An antibody at this site must cover nonpolar patches while accommodating the acidic and basic side chains crowded around them. The surface, mostly helices with a neighbouring strand, belongs to a heavy metal-binding domain-containing protein from Enterococcus. All structures and binding outcomes here are computed, not measured.

Target sequence: MRRFDDKYDEGKEAARRMKEIILSTGNINRSYVVRDVIYVAEKFTVDLFDAEVNVDEAMDAAKVHLQEKAARYGADAVINCHFDHEHHTENGQTHSQIFAYGTVVQFIQSTIGG

Starting antibody Fv: VH: DVQLQESGPGLVKPSQSLSLTCTVTGYVDISVYTWNWIRQFPGNKLEWMGYIFGKRLTNYNPSLKSRISITRDTSKNQFFLQLNSVTTEDTATYYCAITVLGYHYWGQGTLVTVSA VL: DIVLTQSPTIMSVSPGEKVTLTCSASSSVDPLYLYWYQQKPGSSPKVWIYSASKLASGVPARFSGSGSGTSYSLTISSMEAEDAASYFCLQNGNQPWTFGGGTKLELK

This is the structural model for those sequences.
Amino acid sequence: MRRFDDKYDEGKEAARRMKEIILSTGNINRSYVVRDVIYVAEKFTVDLFDAEVNVDEAMDAAKVHLQEKAARYGADAVINCHFDHEHHTENGQTHSQIFAYGTVVQFIQSTIGG
Amino acid sequence: DVQLQESGPGLVKPSQSLSLTCTVTGYVDISVYTWNWIRQFPGNKLEWMGYIFGKRLTNYNPSLKSRISITRDTSKNQFFLQLNSVTTEDTATYYCAITVLGYHYWGQGTLVTVSA
Amino acid sequence: DIVLTQSPTIMSVSPGEKVTLTCSASSSVDPLYLYWYQQKPGSSPKVWIYSASKLASGVPARFSGSGSGTSYSLTISSMEAEDAASYFCLQNGNQPWTFGGGTKLELK
């Protein structure tokens, strides 16, 4: 028995909130507190420089992974994000990685005097 | 809601290719979710086979080496598994699954038997 | 590969007893990406616990999850007949994604 539109699902809500987390490669024009520094290593079994591989999708995967980790903190944003890539061949297989990291922040409410 | 259904031949001969289709109903953002194939062997052992993200970005379990290919047809909301050079050890129930943190959808599974 | 080890393979428990299922990892796993699945015969696995400790929708409050690093557990405070099933842990924070071998929980 499930109610349409009224069903609460913590996992589904967590995924939705995760996607709302802002990623910035620089600062952000909001007051905030710093919660942590986070990092991800997004691994791929393809060469990211292969003409058939969509680099934008590989970057999107790394960005989602950052958002997933940031969600643990109830984050509003991850700022000063950096993205690095690496590839190597192991046992005849090409592997690629994107390392991504940044600072997890939560916005604070502006009050009198800003 | 999102629903997944696996389809394809239930019997495949050794040395041939196993091909399965996962048909997805409902909207799923391909730039957020990974679209996975997972199999369960006799004896209940589960193995993640790989995923596709977006239109063409794939990650595969190294245990399947170069035998596996995962592709998709976004116009039909489908994605596909091809496993080449199968042996009887590839007999399993094959599941498709769409996943992101905290939210996982699984199909009902389809049994594929590899035998002469 | 991160190997997830679940023991015992089969556990028989009387109604009302406390149950603790364990999942040991060969190297550290971020709790955010540690899952527990429940599977009943004839059905696909269902997410039961995600992020090590968060209950999936519809999971009874008698279930809980805990752990960090290489040691994780699923606890049922009081066993009920409907809890008899196989339970698998999964980590998907590292490639390849890996499952534990499962524990079949039976009602004694």
């Amino acid at each position: 028995m499930r109610r349409f539109d009224d069903k609460y699902d913590e996992g589904k809500e967590a995924a939705r909130r995760m996607k709302e987390i802002i990623l910035s490669t620089g600062n952000i024009n909001r007051s905030y507190v710093v919660r942590d520094v986070i990092y991800v290593a997004e691994k791929f079994t393809v060469d990211l420089f292969d003409a058939e591989v969509n680099v934008d999708e590989a970057m999107d995967a790394a960005k989602v992974h950052l958002q997933e980790k940031a969600a643990r903190y109830g984050a509003d944003a991850v700022i000063n994000c950096h993205f690095d890539h690496e590839h190597h061949t192991e046992n005849g297989q090409t592997h690629s990685q994107i390392f991504a990291y940044g600072t997890v922040v939560q916005f604070i409410q502006s009050t009198i005097g800003g | 809601d999102v629903q997944l259904q696996e389809s394809g031949p239930g019997l495949v001969k050794p040395s041939q290719s196993l091909s399965l289709t996962c048909t997805v109903t409902g909207y799923v953002d391909i730039s957020v979710y990974t679209w996975n194939w997972i199999r369960q062997f006799p004896g209940n052992k589960l193995e993640w086979m790989g995923y596709i993200f977006g239109k063409r970005l794939t990650n595969y379990n190294p245990s399947l080496k170069s035998r596996i290919s995962i592709t998709r047809d976004t116009s039909k909301n489908q994605f596909f598994l091809q496993l080449n050079s199968v042996t009887t050890e590839d007999t399993a129930t094959y599941y498709c699954a769409i996943t992101v943190l905290g939210y996982h959808y699984w199909g009902q599974g389809t049994l594929v038997t590899v035998s002469a | 590969d991160i190997v997830l080890t679940q023991s015992p393979t089969i556990m028989s428990v009387s109604p009302g007893e406390k149950v603790t299922l364990t999942c040991s990892a060969s190297s550290s796993v971020d709790p955010l990406y540690l899952y527990w699945y429940q599977q009943k015969p004839g059905s696909s696995p269902k997410v039961w616990i995600y992020s090590a400790s968060k209950l999936a929708s519809g999971v009874p409050a008698r279930f809980s999850g805990s752990g960090s690093g290489t040691s994780y557990s699923l606890t049922i405070s009081s066993m009920e007949a409907e809890d008899a099933a196989s339970y698998f842990c999964l980590q998907n924070g590292n490639q390849p994604w890996t499952f534990g071998g499962g524990t079949k929980l039976e009602l004694k």

H: and L: mark the binder's heavy and light chains, each numbered sequentially, and unprefixed residues are the target's. Each variant is compared with the parent, the best design so far.

What is the predicted verdict on H:p.Tyr105Met/L:p.Asp30Glu? Neutral, so the parent stays. In CDR-H3, H:Tyr105 only grazes Lys12, and methionine finds no lasting contact. In CDR-L1, glutamate keeps the aspartate's salt bridge to Lys69, so probably little of value changes.

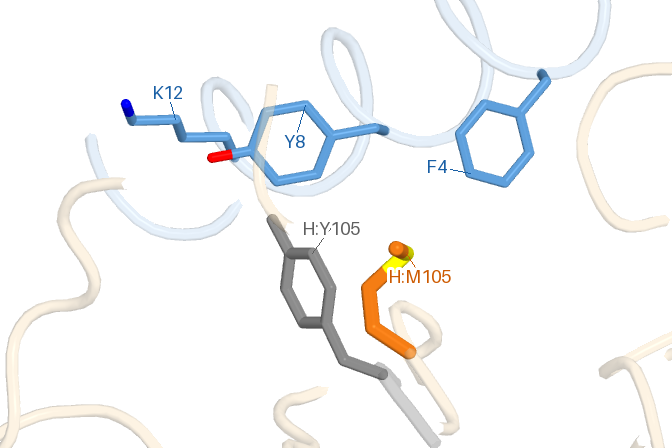
H:p.Tyr105Met near Phe4, Tyr8 and Lys12, with the old side chain gray, the new one orange and target residues blue. Only one of the repeated predictions is pictured each time, with dashes for its possible hydrogen bonds; a bond that most other predictions lack is treated as absent in the text.

Is predicted binding enhanced by H:p.Gly54Arg/L:p.Asp30Ser? No, diminished, and the variant cannot be placed reliably on the target. In the parent, H:Gly54 of CDR-H2 brushes Glu57 and L:Asp30 pairs with Lys69. Arginine may crowd the loop, and serine cannot form a salt bridge, but their effects are inseparable here.

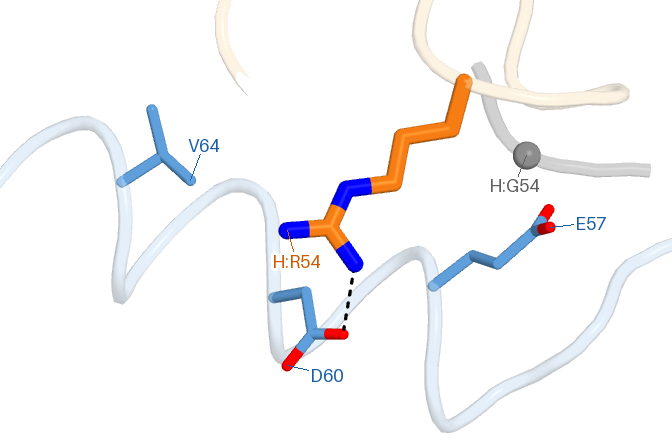
H:p.Gly54Arg with Glu57, Asp60 and Val64.

Suppose someone swapped in H:p.Phe53Val/L:p.Leu32Asp. Would the model call that an upgrade? No, a downgrade, again without a trustworthy pose. H:Phe53 normally rests on Asp60 and Ala61, and L:Leu32 on Lys69 and Arg72. Both edits remove nonpolar surface, and either could be responsible.

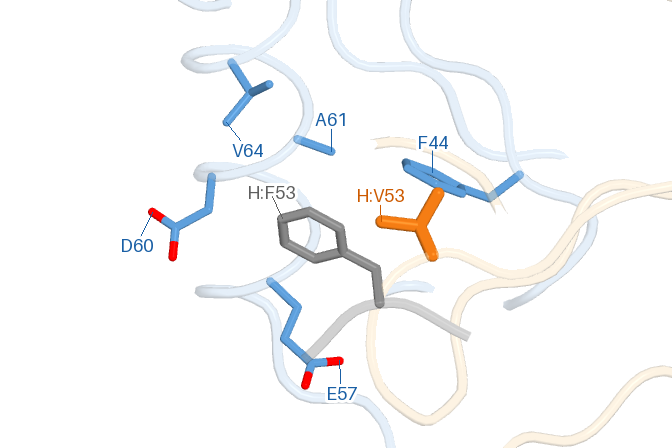
H:p.Phe53Val with Phe44, Glu57, Asp60, Ala61 and Val64.

Is it correct to say that L:p.Leu32Met outperforms the parent in predicted binding? Incorrect; performance is on par, and leucine stays. Methionine still lies against Lys69 and Arg72 and also reaches Glu68. The hydrocarbon stems of these charged residues seem to accept either nonpolar partner.

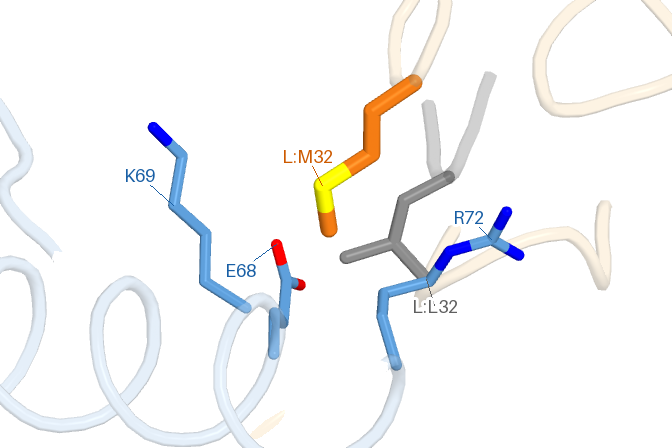
L:p.Leu32Met with Glu68, Lys69 and Arg72.

Compared with the parent, does H:p.Asn59Ala improve computed binding? No, it is about level. The CDR-H2 asparagine hydrogen-bonds to the backbone of Lys43 and Thr45, whereas alanine merely skims that strand. L:Gln95 picks up a hydrogen bond to the Lys43 backbone, which may compensate. The edit is not kept.

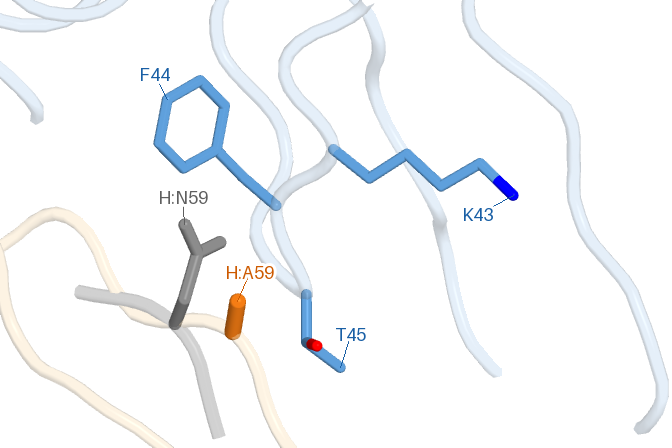
H:p.Asn59Ala with Lys43, Phe44 and Thr45.

Is H:p.Tyr103Asn predicted to strengthen or weaken binding? Neither, and the parent stands. The CDR-H3 tyrosine lies over Gly11, while asparagine touches both Gly11 and Lys12. Covering this spot apparently does not require a ring.

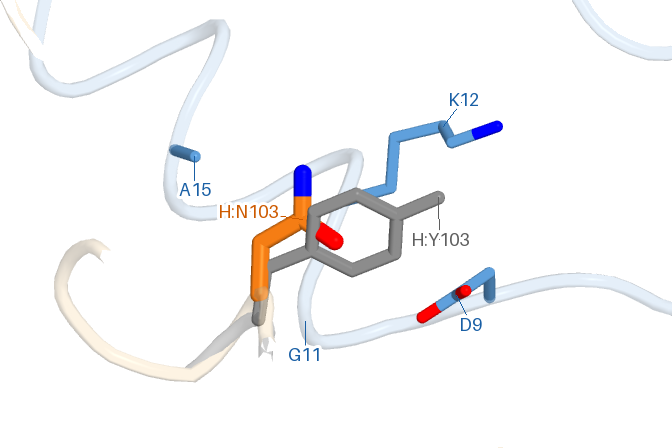
H:p.Tyr103Asn with Asp9, Gly11, Lys12 and Ala15.

What is the computed verdict on L:p.Leu32Lys? Detrimental. Lysine gives up leucine's contact with Lys69, settling against Arg72 and Tyr73 with a backbone hydrogen bond to Arg72. A positive charge so near Lys69 and Arg72 plausibly costs more than the new contacts return.

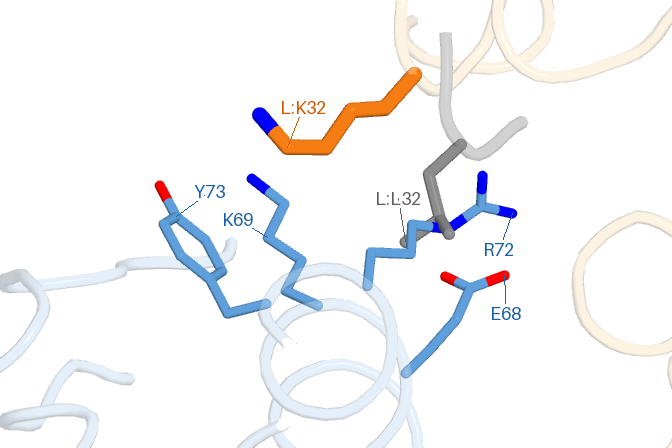
L:p.Leu32Lys with Glu68, Lys69, Arg72 and Tyr73.

Does H:p.Leu57Val/H:p.Gly102Pro enhance modelled binding? No, it is greatly diminished, and no dependable pose emerges. H:Leu57 of CDR-H2 nestles against Phe44, Glu57 and Ala58, with a backbone hydrogen bond to Glu57, while H:Gly102 has no stable contact. Valine may be too short for that patch, or proline may distort CDR-H3.

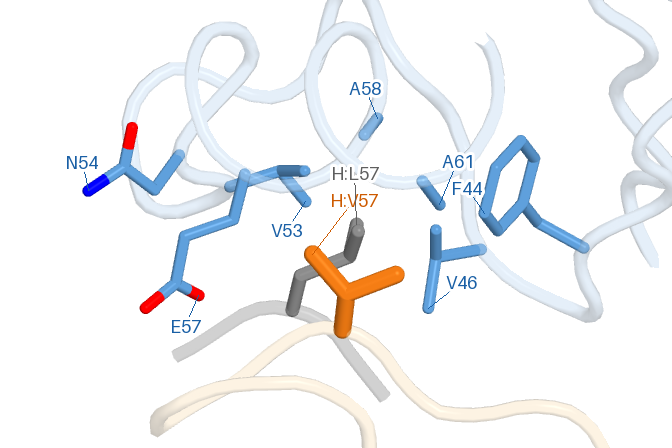
H:p.Leu57Val with Phe44, Val53, Glu57, Ala58 and Ala61 among its neighbours.

Would swapping in H:p.Tyr105Asp/L:p.Asp30His be a predicted upgrade? No, a downgrade. The light touch on Lys12 and the salt bridge to Lys69 both vanish, and neither new residue holds the target. The binder shifts, bringing H:Lys65 to Gln93. Losing the charge pair is a plausible cause, though neither edit is tested alone.

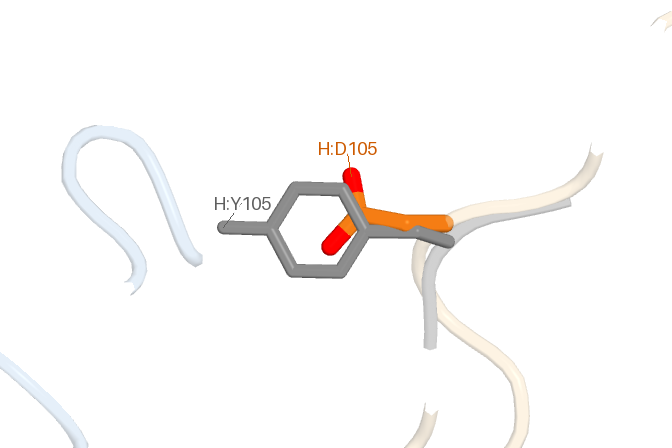
H:p.Tyr105Asp, with the old binder overlaid on the new pose and no target residue near enough to draw.

Does L:p.Tyr33Leu outperform the parent in the predictions? No, the two are on par, and tyrosine stays. Leucine keeps this CDR-L1 position against Lys69 but loses the packing on His65 and the hydrogen bonds to His65 and Glu68. Exposed hydrogen bonds compete with water, which may be why losing them costs so little.

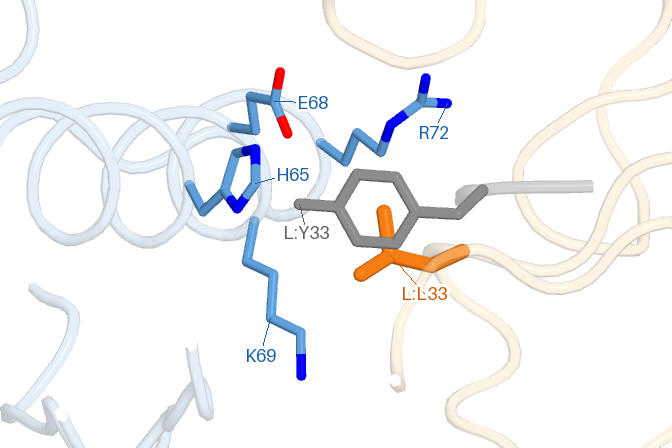
L:p.Tyr33Leu with His65, Glu68, Lys69 and Arg72.

Set beside the parent, does L:p.Leu32Lys/L:p.Leu55Asn have improved predicted binding? No, it declines. Lysine again trades Lys69 for Tyr73 and makes a backbone hydrogen bond to Arg72. L:55, in CDR-L2, has no lasting contact as either residue. Since lysine alone also fares worse, it is the likelier cause.

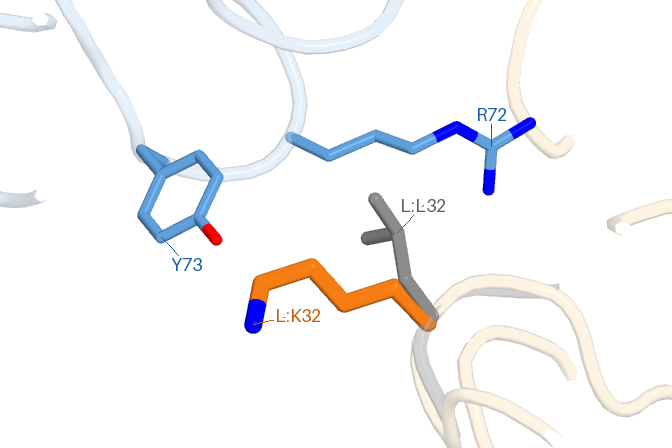
L:p.Leu32Lys with Arg72 and Tyr73, the old binder overlaid on the new pose.

Is H:p.Gly102Asp expected to strengthen or weaken binding? To strengthen it, and this variant becomes the parent. Where glycine had no steady partner, aspartate forms a salt bridge with Arg72, and H:Val32 of CDR-H1 gains packing on Ala15 and Met18. The benefit probably comes from adding a complementary charge without sacrificing a packing side chain.

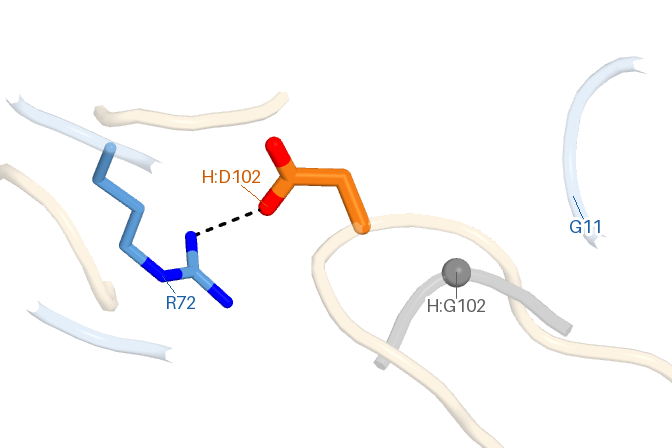
H:p.Gly102Asp with Gly11 and Arg72.

What verdict do the predictions give H:p.Thr58Val/L:p.Pro96Arg? Beneficial, and both edits carry forward. In CDR-H2, threonine grazes Thr45 and valine brushes Lys43 through Thr45, while L:96 in CDR-L3 has no steady target contact either way. These contacts do not explain the gain. Packing appears elsewhere, with H:Tyr27 on Lys12, H:Arg56 on Glu52 and H:Val100 on Gly11, but neither edit can be singled out.

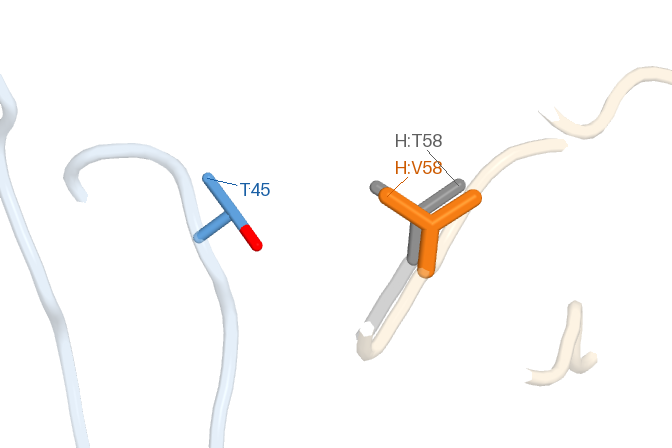
H:p.Thr58Val with Thr45.

Is computed binding enhanced by L:p.Gly93Asp? Yes, enhanced, making this the new parent. The CDR-L3 glycine had no lasting contact, whereas aspartate forms a salt bridge to Lys69, and H:Phe53 gains contact with His65. Once more, an acid in place of an idle glycine seems to suit this basic stretch of helix.

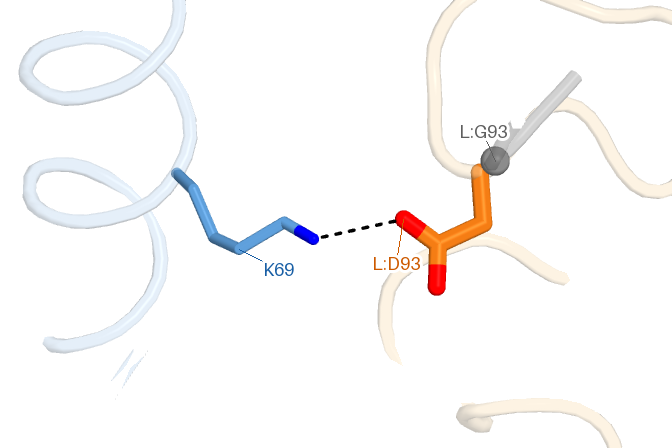
L:p.Gly93Asp with Lys69.

Suppose someone now swapped in L:p.Leu32Glu. Would that be an upgrade in the model? No, a steep downgrade. In this parent, leucine lies against Arg72 and Tyr73, with a backbone hydrogen bond to Arg72. Glutamate keeps that bond and adds a salt bridge to Arg72, but loses the packing. The binder shifts, and CDR-H2 loses the H:Phe53 contact with His65, the H:Arg56 salt bridge to Glu57 and the H:Val58 backbone bond to Thr45. With the lysine and methionine results, this suggests that L:32 needs nonpolar bulk rather than charge.

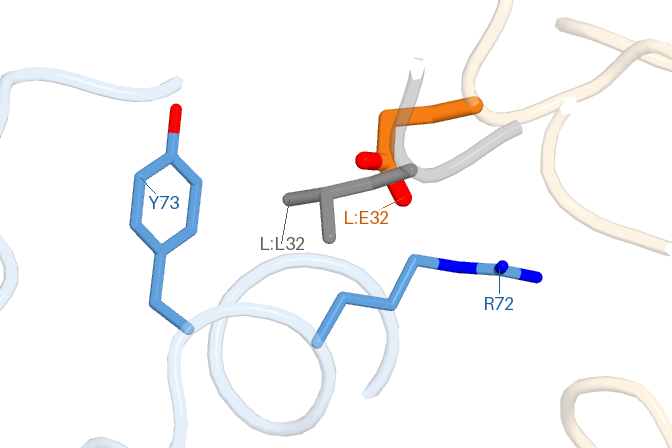
L:p.Leu32Glu with Arg72 and Tyr73.

The best design is therefore H:p.Thr58Val/H:p.Gly102Asp/L:p.Gly93Asp/L:p.Pro96Arg, predicted to bind far better than the start, with a confidently modelled interface.

Final sequence: VH: DVQLQESGPGLVKPSQSLSLTCTVTGYVDISVYTWNWIRQFPGNKLEWMGYIFGKRLVNYNPSLKSRISITRDTSKNQFFLQLNSVTTEDTATYYCAITVLDYHYWGQGTLVTVSA VL: DIVLTQSPTIMSVSPGEKVTLTCSASSSVDPLYLYWYQQKPGSSPKVWIYSASKLASGVPARFSGSGSGTSYSLTISSMEAEDAASYFCLQNDNQRWTFGGGTKLELK

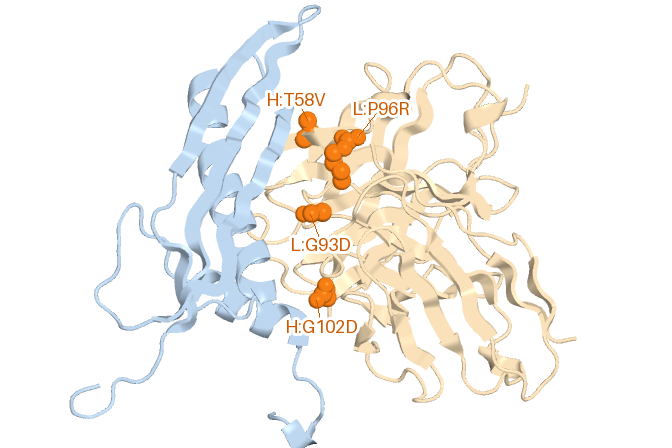
The final complex, with the target pale blue, the binder pale orange and side chains that differ from the start as orange spheres.

What does this target want from a binder? The predictions favor acids at H:102 and L:93, facing Arg72 and Lys69, alongside leucine or a similar nonpolar residue at L:32, against Arg72 and Tyr73.

In the best model, CDR-H2 holds another part of the site. H:Phe53 covers Ala61, Val64 and His65, H:Leu57 meets Phe44 and Ala58, H:Arg56 pairs with Glu57, and H:Val58 bonds to the Thr45 backbone. H:Val32, H:Val100 and H:Leu101 supply nonpolar cover from Gly11 to Lys19. H:59, H:103 and L:33 tolerated substitution in the starting design.

The predictions argue against either charge at L:32, even one that forms a salt bridge. More tentatively, since these edits came only in pairs, they discourage shrinking H:Phe53 or H:Leu57, putting arginine at H:54 or proline at H:102, and removing the acid at L:30.